# Notebook: an antibody Fv against Babesia TRM112

The target is the multifunctional methyltransferase subunit TRM112 from Babesia.

Target sequence: MRLITHNLIMCNTDKCVGGYPLRISLSIEDNACKTEPQVLNPQFIRKIIKRMDYPVLVEAAKSIGLQLPSTYSEEDLEDEKFIAHIHHCILEFHVLEATMQCPKCDRVYKVSKGIPNMLHVESVD

Starting antibody, heavy then light chain, each numbered sequentially: VH: EVQLVQSGAEVKKPGASVKVSCKASGYGFTDWILHWVRQAPGQGLEWMGRIVPLSGLTNYAQKFQGRVTMTRDTSISTAYMELSRLRSDDTAVYYCARGATGYWGQGTLVTVSS VL: QSVLTQPPSVSEAPRQRVTISCSGSSSLMGKNDVHWYQQLPGKAPKLLIYYDNKRAAGVSDRFSGSKSGTSASLAISGLQSEDEADYYCAAGDLSREALVFGGGTKLTVL

Computed backbone of the complex, before any changes:
Amino acid sequence: MRLITHNLIMCNTDKCVGGYPLRISLSIEDNACKTEPQVLNPQFIRKIIKRMDYPVLVEAAKSIGLQLPSTYSEEDLEDEKFIAHIHHCILEFHVLEATMQCPKCDRVYKVSKGIPNMLHVESVD
Amino acid sequence: EVQLVQSGAEVKKPGASVKVSCKASGYGFTDWILHWVRQAPGQGLEWMGRIVPLSGLTNYAQKFQGRVTMTRDTSISTAYMELSRLRSDDTAVYYCARGATGYWGQGTLVTVSS
Amino acid sequence: QSVLTQPPSVSEAPRQRVTISCSGSSSLMGKNDVHWYQQLPGKAPKLLIYYDNKRAAGVSDRFSGSKSGTSASLAISGLQSEDEADYYCAAGDLSREALVFGGGTKLTVL
């Protein structure tokens, strides 16, 4: 799972209010994450970062051992180092093994082999 | 039917420890966070902490940090709360609850008598 | 330190309507964050209202929840003697990954 994907997903549990964001807890296993190089497109990164929930991205990055500035300016969008770092965090870093928890209903989701299991679970309340 | 069945009432002396169990049935035990909440006689509800049963990760209320331990055994769908260095103001009914909006166990009375 | 404030007690005559208030900080009283529990004497708490205004399964439509700003309300219409209980509001504290409970309100049906 990449953070660009995590930024878009929300709780899909029946009778939940679409809890967001899901809280990531990275597995302690040695193979819990990996980096896969991707071709950098600076124009795409400048566009997509404005459409993402940036505070959610910062907290998600922190939860998996990455670091992002708490805010960014228009000057940062022209900084090649900042753009490359965002590209790395959202497209190149993969969460392979983790749990995620809904902040509204406490539903637990599993990330396994890089795939978030978002199968619909019926609430029995 | 979703059920959370807790262990029986206990009487303890000050300085002892207590371990309360909560057995889940009728749902996927690892699909939901489990909370522990207590209630002293004539008092309100007090959140103690929570466990993610799939991972074993915990988060404790600061008041209980260093005295409470929450664990689980997924093979028997059972969660545990252990409170150490008991004192008389730990006398309460202890509850497990499945998530913020879920089912509650029946409660376990723990009496700490000097 | 996150706190939810409820009146300690309320009372009303049978078949009348009562409201129970719950107030807290703006960070604690976000959209869909407030839940209500009924606790009968000697029993575990039971969910009545969740996500501000949704009734739990099997809960009578005499019970309703609402929220405006940092104030939430539980309303009970057509009061019956079996409604005598303690009522708690609760909210999720996202920053601490915790639950916060109000002090509870004792309802008496006179």

All structures and binding outcomes here are computed estimates, and only experiments could confirm them.

## Light-chain loops and CDR-H2

Predicted affinity after light-chain asparagine 32 to serine and glutamate 97 to glutamine stands far below that of the starting antibody, which remains the working design. There, Asn32 in CDR-L1 rests against target Val17, and Glu97 in CDR-L3 lies along target Arg23. The model places neither new side chain reliably, so the contacts don't explain the drop. The two changes come together, and neither can be blamed alone.

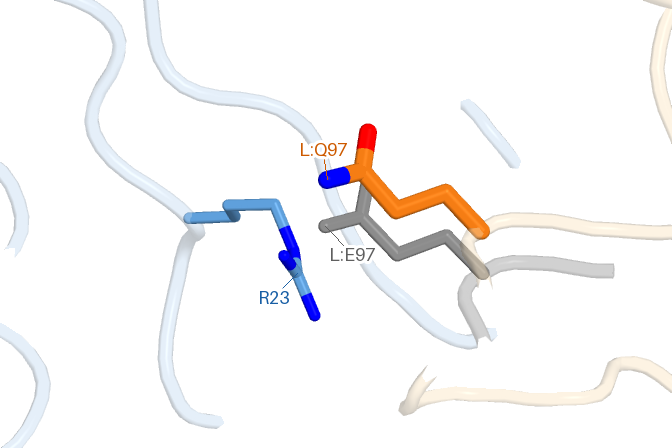
Close-up of light-chain glutamate 97 to glutamine, with the old side chain gray, the new one orange and target Arg23 blue. Dashes in these pictures mark polar contacts in a single prediction; only those that persist from model to model count as bonds in the text.

The mutant with heavy-chain leucine 54 to glutamine and glycine 99 to asparagine is predicted to grip the target less tightly, so the working design stays. Leu54, in CDR-H2, lies against target Thr99, Val108 and Lys110; Gln54 keeps Thr99 and Lys110 but loses Val108. In CDR-H3, Asn99 gains a backbone hydrogen bond to target Asp106, and heavy-chain Trp32 also reaches Asp106. Polar glutamine probably suits greasy Val108 less well than leucine, though the pair is not separated.

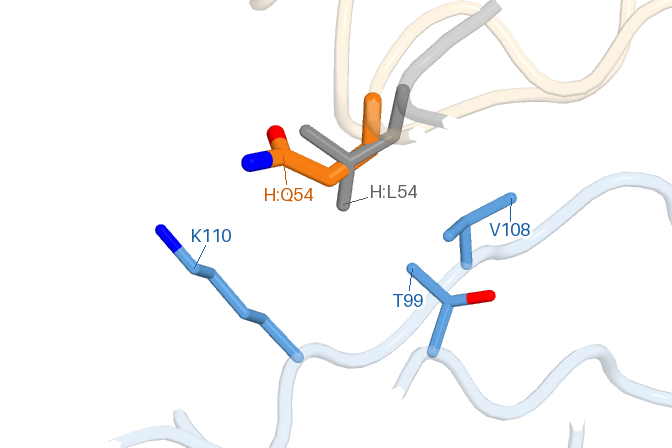
Close-up of heavy-chain leucine 54 to glutamine, with target Thr99, Val108 and Lys110.

As long as light-chain tyrosine 51 to isoleucine and leucine 94 to phenylalanine are included, the binder is predicted to underperform the working design by a wide margin, and the pair is dropped. Tyr51, in CDR-L2, covers target Cys16, Val17 and Lys104, and its side chain hydrogen-bonds to the backbone of Lys104 and Cys105. Leu94, in CDR-L3, touches target Pro103 and makes a backbone hydrogen bond to Arg23. Neither replacement settles into a trustworthy position. Isoleucine has no aromatic ring and cannot form tyrosine's side-chain hydrogen bonds, a likely part of the loss.

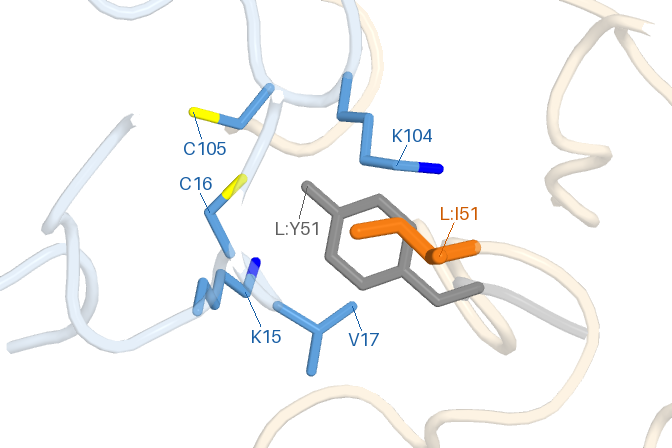
Close-up of light-chain tyrosine 51 to isoleucine, with target Lys15, Cys16, Val17, Lys104 and Cys105.

## CDR-H2, CDR-H3 and the light-chain face

Within the binder, heavy-chain valine 52 to tyrosine, serine 55 to lysine and glycine 99 to tyrosine, with light-chain leucine 94 to glutamate, are together predicted to decrease affinity sharply. The working design is unchanged. In it, Val52 nestles against target Gln101 and Val108, Ser55 only grazes Thr99, and Gly99 sits lightly by Cys105 and Asp106. No new side chain is placed with confidence. Tyrosine is far bulkier than valine or glycine, so crowding is possible, but four changes at once leave the cause open.

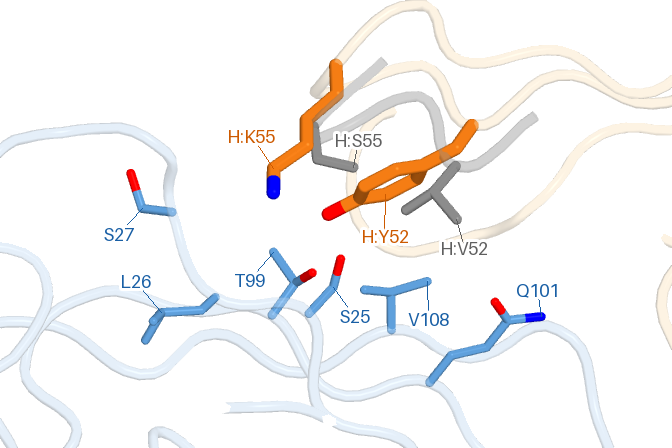
Close-up of heavy-chain valine 52 to tyrosine and serine 55 to lysine, with target Ser25, Leu26, Ser27, Thr99, Gln101 and Val108.

With heavy-chain serine 55 to arginine and arginine 98 to lysine, plus light-chain asparagine 32 to lysine and tyrosine 51 to methionine, the overall complex is predicted to be much more loosely bound, and the working design stands. Arg98, in CDR-H3, had only slight contact with target Ser123 and Val124, whereas Tyr51 held several residues. All four replacements are poorly resolved in the model. Methionine is greasy but lacks tyrosine's ring and hydroxyl, which may contribute.

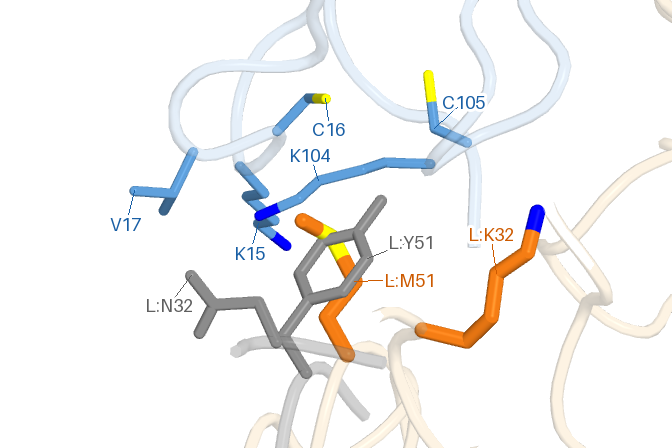
Close-up of light-chain tyrosine 51 to methionine and asparagine 32 to lysine, with target Lys15, Cys16, Val17, Lys104 and Cys105.

Predicted affinity after heavy-chain glycine 99 to alanine and light-chain asparagine 32 to arginine, tyrosine 50 to tryptophan and tyrosine 51 to lysine stands far below that of the working design, which is kept. Tyr50, a framework residue beside CDR-L2, has only a light touch on target Lys15. The new side chains have no dependable placement. Lysine 51 would bring positive charge towards target Lys104, also positive, so repulsion is a plausible part of the loss.

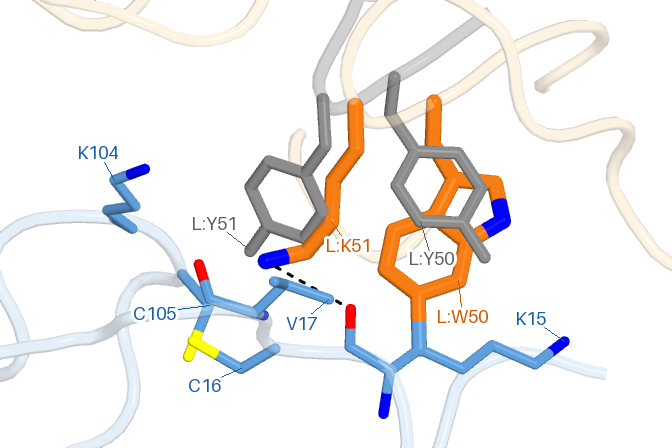
Close-up of light-chain tyrosine 51 to lysine and tyrosine 50 to tryptophan, with target Lys15, Cys16, Val17, Lys104 and Cys105.

The mutant with heavy-chain glycine 99 to histidine and light-chain tyrosine 50 to glutamate, tyrosine 51 to phenylalanine and leucine 94 to asparagine is predicted to grip the target about as tightly as the working design, and is not carried forward. Glu50 forms a salt bridge with target Lys15. Phe51 still covers Lys104 and Cys105 but loses the hydrogen bonds, and Asn94 adds a side-chain hydrogen bond to the backbone of Pro103. His99 finds no lasting contact, while light-chain Lys31 loses its backbone hydrogen bond to Lys104 and Asn32 leaves Val17. The new charge pairing may offset some of these losses.

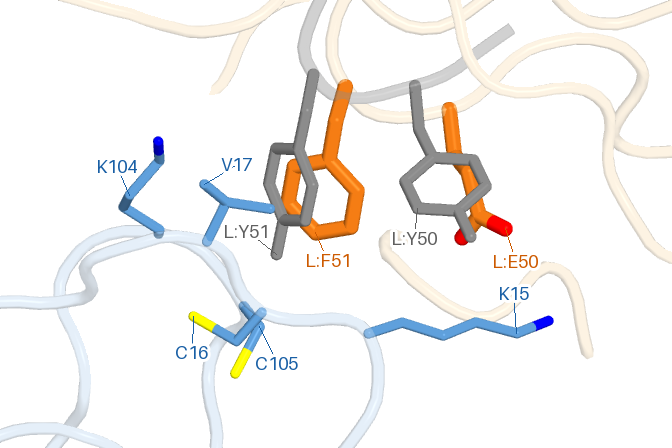
Close-up of light-chain tyrosine 51 to phenylalanine and tyrosine 50 to glutamate, with target Lys15, Cys16, Val17, Lys104 and Cys105.

As long as light-chain tyrosine 51 to leucine and leucine 94 to phenylalanine are included, the binder is predicted to underperform the working design, which stays in place. Leu51 keeps only Lys104 of the tyrosine's contacts. Phe94 retains the backbone hydrogen bond to Arg23 and spreads over both Arg23 and Pro103, and Tyr50 gains Lys15. Even so, Lys31 and Asn32 lose their contacts, as does heavy-chain Val52 with Gln101. Leucine, without a ring or hydroxyl, probably replaces Tyr51 poorly.

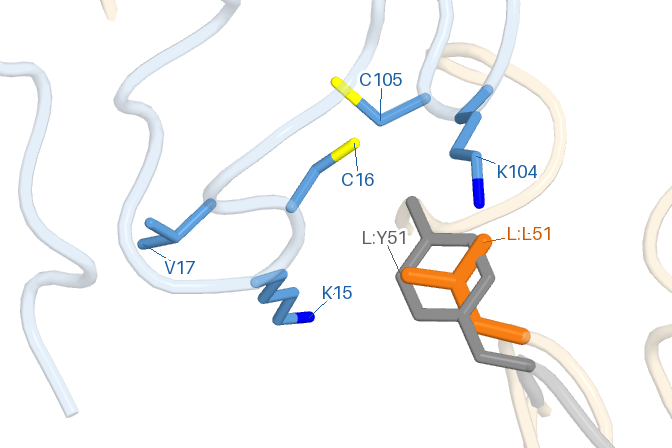
Close-up of light-chain tyrosine 51 to leucine, with target Lys15, Cys16, Val17, Lys104 and Cys105.

## CDR-H1 and CDR-H3

Within the binder, heavy-chain aspartate 31 to glycine, glycine 99 to lysine and threonine 101 to tyrosine, with light-chain glutamate 97 to glutamine, are together predicted to increase affinity for the target. This mutant becomes the working design. Lys99 forms a salt bridge with target Asp106, and Tyr101 makes a side-chain hydrogen bond to the backbone of Asp14, where Thr101 had no steady contact. Gly31 keeps the backbone pairing with Val108, and Gln97 still lies against Arg23. Heavy-chain Ala100 loses its backbone hydrogen bond to Asp106, and Tyr51 leaves Cys16. Opposite charges at Lys99 and Asp106 likely help, though no single change is isolated.

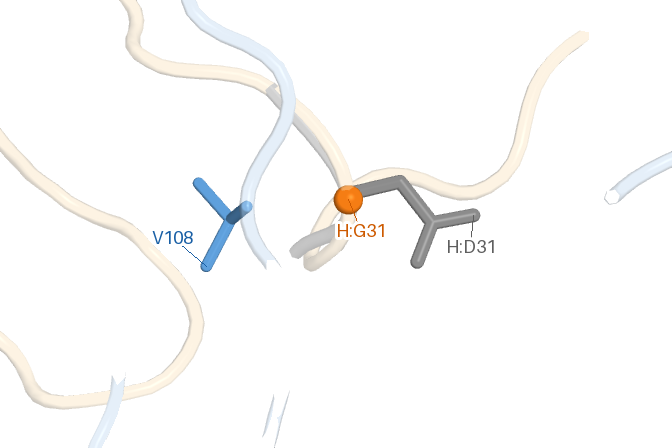
Close-up of heavy-chain aspartate 31 to glycine, with target Val108.

With heavy-chain glycine 31 to aspartate, serine 55 to asparagine and tyrosine 101 to phenylalanine, plus light-chain asparagine 32 to serine, the overall complex is predicted to be more loosely bound, and the working design holds. Asp31 keeps the backbone pairing with Val108, Ser32 still meets Val17, and Asn55 gains a hydrogen bond to Thr99. Phe101 moves to Thr13 and gives up the hydrogen bond to Asp14. Phenylalanine has no hydroxyl to make that bond, a plausible part of the loss.

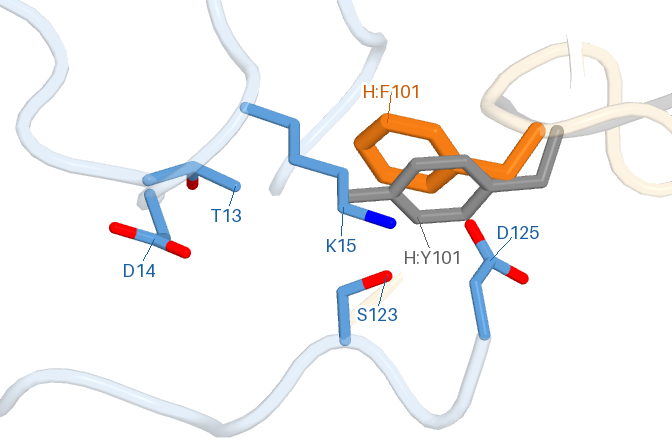
Close-up of heavy-chain tyrosine 101 to phenylalanine, with target Thr13, Asp14, Lys15, Ser123 and Asp125.

Predicted affinity after heavy-chain serine 55 to valine and tyrosine 103 to phenylalanine, with light-chain tyrosine 51 to glutamine and leucine 94 to arginine, stands far below that of the working design, which is retained. Tyr103 had only a loose brush with target Val124 and Asp125, while Tyr51 covered Val17 and Lys104. None of the replacements is confidently positioned. Glutamine is polar but has no ring to cover that surface, which may matter.

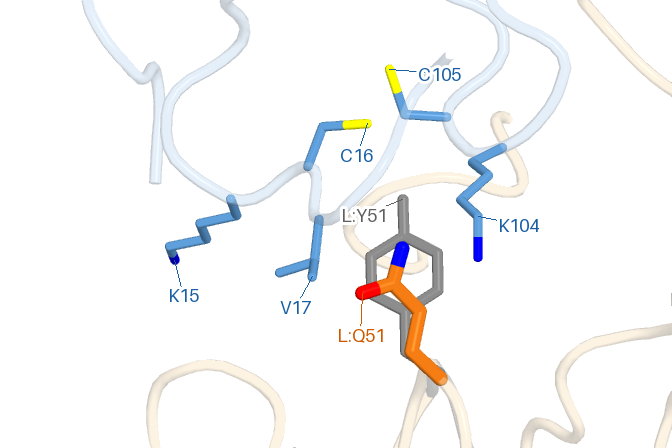
Close-up of light-chain tyrosine 51 to glutamine, with target Lys15, Cys16, Val17, Lys104 and Cys105.

The mutant with heavy-chain glycine 31 to aspartate and light-chain leucine 94 to asparagine is predicted to grip the target more tightly, and it becomes the working design. Asp31 makes the same backbone pairing with Val108 as glycine did. Asn94 still touches Pro103 but loses the backbone hydrogen bond to Arg23. These contacts do not explain the gain, and the two changes are not separated.

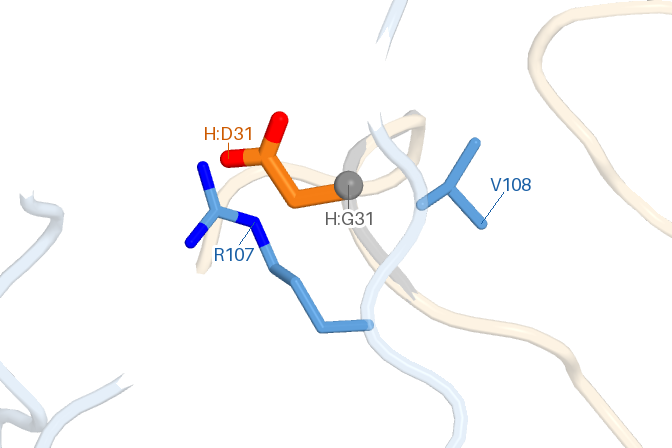
Close-up of heavy-chain glycine 31 to aspartate, with target Arg107 and Val108.

## CDR-H3 and CDR-L1

As long as heavy-chain lysine 99 to glycine and light-chain asparagine 32 to serine are included, the binder is predicted to underperform the working design by a wide margin, so neither is kept. Lys99 had a salt bridge with Asp106 and a side-chain hydrogen bond to the backbone of Lys104; Gly99 leaves only faint contact. Ser32 loses Val17, Tyr101 loses Asp14 and Lys31 loses Lys104, while Tyr103 gains a hydrogen bond to the backbone of Val124. Glycine has no charged side chain to answer Asp106, which probably accounts for some of the drop.

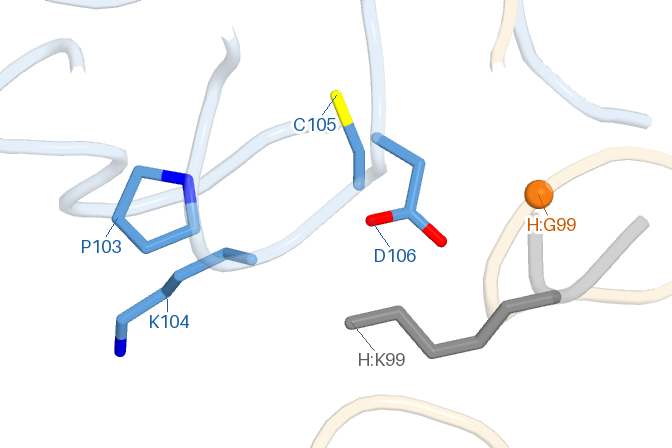
Close-up of heavy-chain lysine 99 to glycine, with target Pro103, Lys104, Cys105 and Asp106.

Within the binder, light-chain asparagine 32 to leucine and aspartate 33 to isoleucine are together predicted to decrease affinity sharply, and the working design is kept. Asp33 had a salt bridge with target Lys104; Ile33 merely rests against it. Leu32 finds no steady partner, and contacts from Lys31, Tyr51 and Gln97 to Lys104, Val17 and Arg23 disappear, though Ala100 gains Cys105. Replacing a negative charge beside a lysine with a neutral side chain likely costs binding.

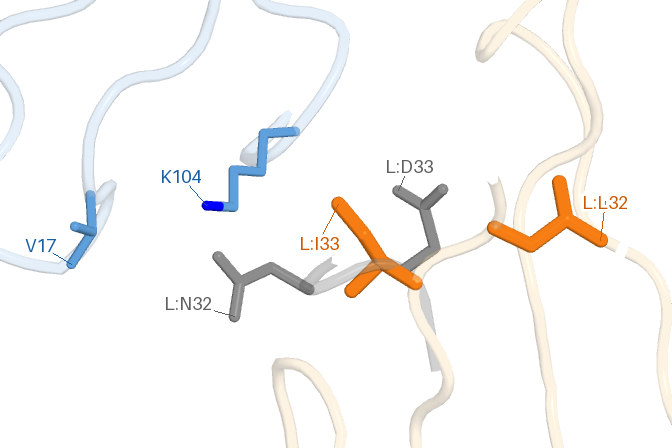
Close-up of light-chain aspartate 33 to isoleucine and asparagine 32 to leucine, with target Val17 and Lys104.

The overall best is therefore the mutant that introduced Asp31 and Asn94. It differs from the starting antibody by heavy-chain Lys99 and Tyr101 and light-chain Asn94 and Gln97, and is predicted to bind far better, with moderate confidence in its interface.

Final design, heavy then light chain: VH: EVQLVQSGAEVKKPGASVKVSCKASGYGFTDWILHWVRQAPGQGLEWMGRIVPLSGLTNYAQKFQGRVTMTRDTSISTAYMELSRLRSDDTAVYYCARKAYGYWGQGTLVTVSS VL: QSVLTQPPSVSEAPRQRVTISCSGSSSLMGKNDVHWYQQLPGKAPKLLIYYDNKRAAGVSDRFSGSKSGTSASLAISGLQSEDEADYYCAAGDNSRQALVFGGGTKLTVL

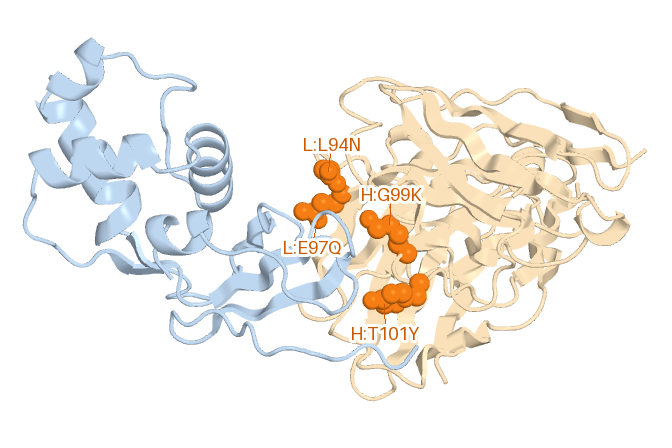
The whole final complex, with the target pale blue, the binder pale orange and the side chains that differ from the start as orange spheres.

## What this target wants from a binder

The predictions favor matching charge on both sides of the interface. Heavy-chain position 99 appears to want a lysine facing Asp106: glycine, alanine, asparagine and tyrosine there all sit in weaker mutants, and histidine only drew level with the start. Light-chain position 33 appears to want an acid for Lys104.

Light-chain position 51 favors an aromatic side chain. Isoleucine, leucine, methionine, lysine and glutamine all appear in losing mutants, while phenylalanine appears in one that held level. Heavy-chain position 101 favors tyrosine, whose hydroxyl can hydrogen-bond, and position 54 favors greasy leucine against Val108.

Other lessons are looser, because changes came together. Asparagine is the safest choice seen at light-chain position 32, and small serine at heavy-chain position 55, since every replacement tried there came in a weaker mutant. Light-chain Asn94 and Gln97 are compatible with the best design, but their own effects are unknown. At heavy-chain position 31, glycine and aspartate make the same backbone contact. What the predictions advise against is extra positive charge near Lys104, loss of the ring at light-chain position 51, and loss of the charge partners for Asp106 and Lys104.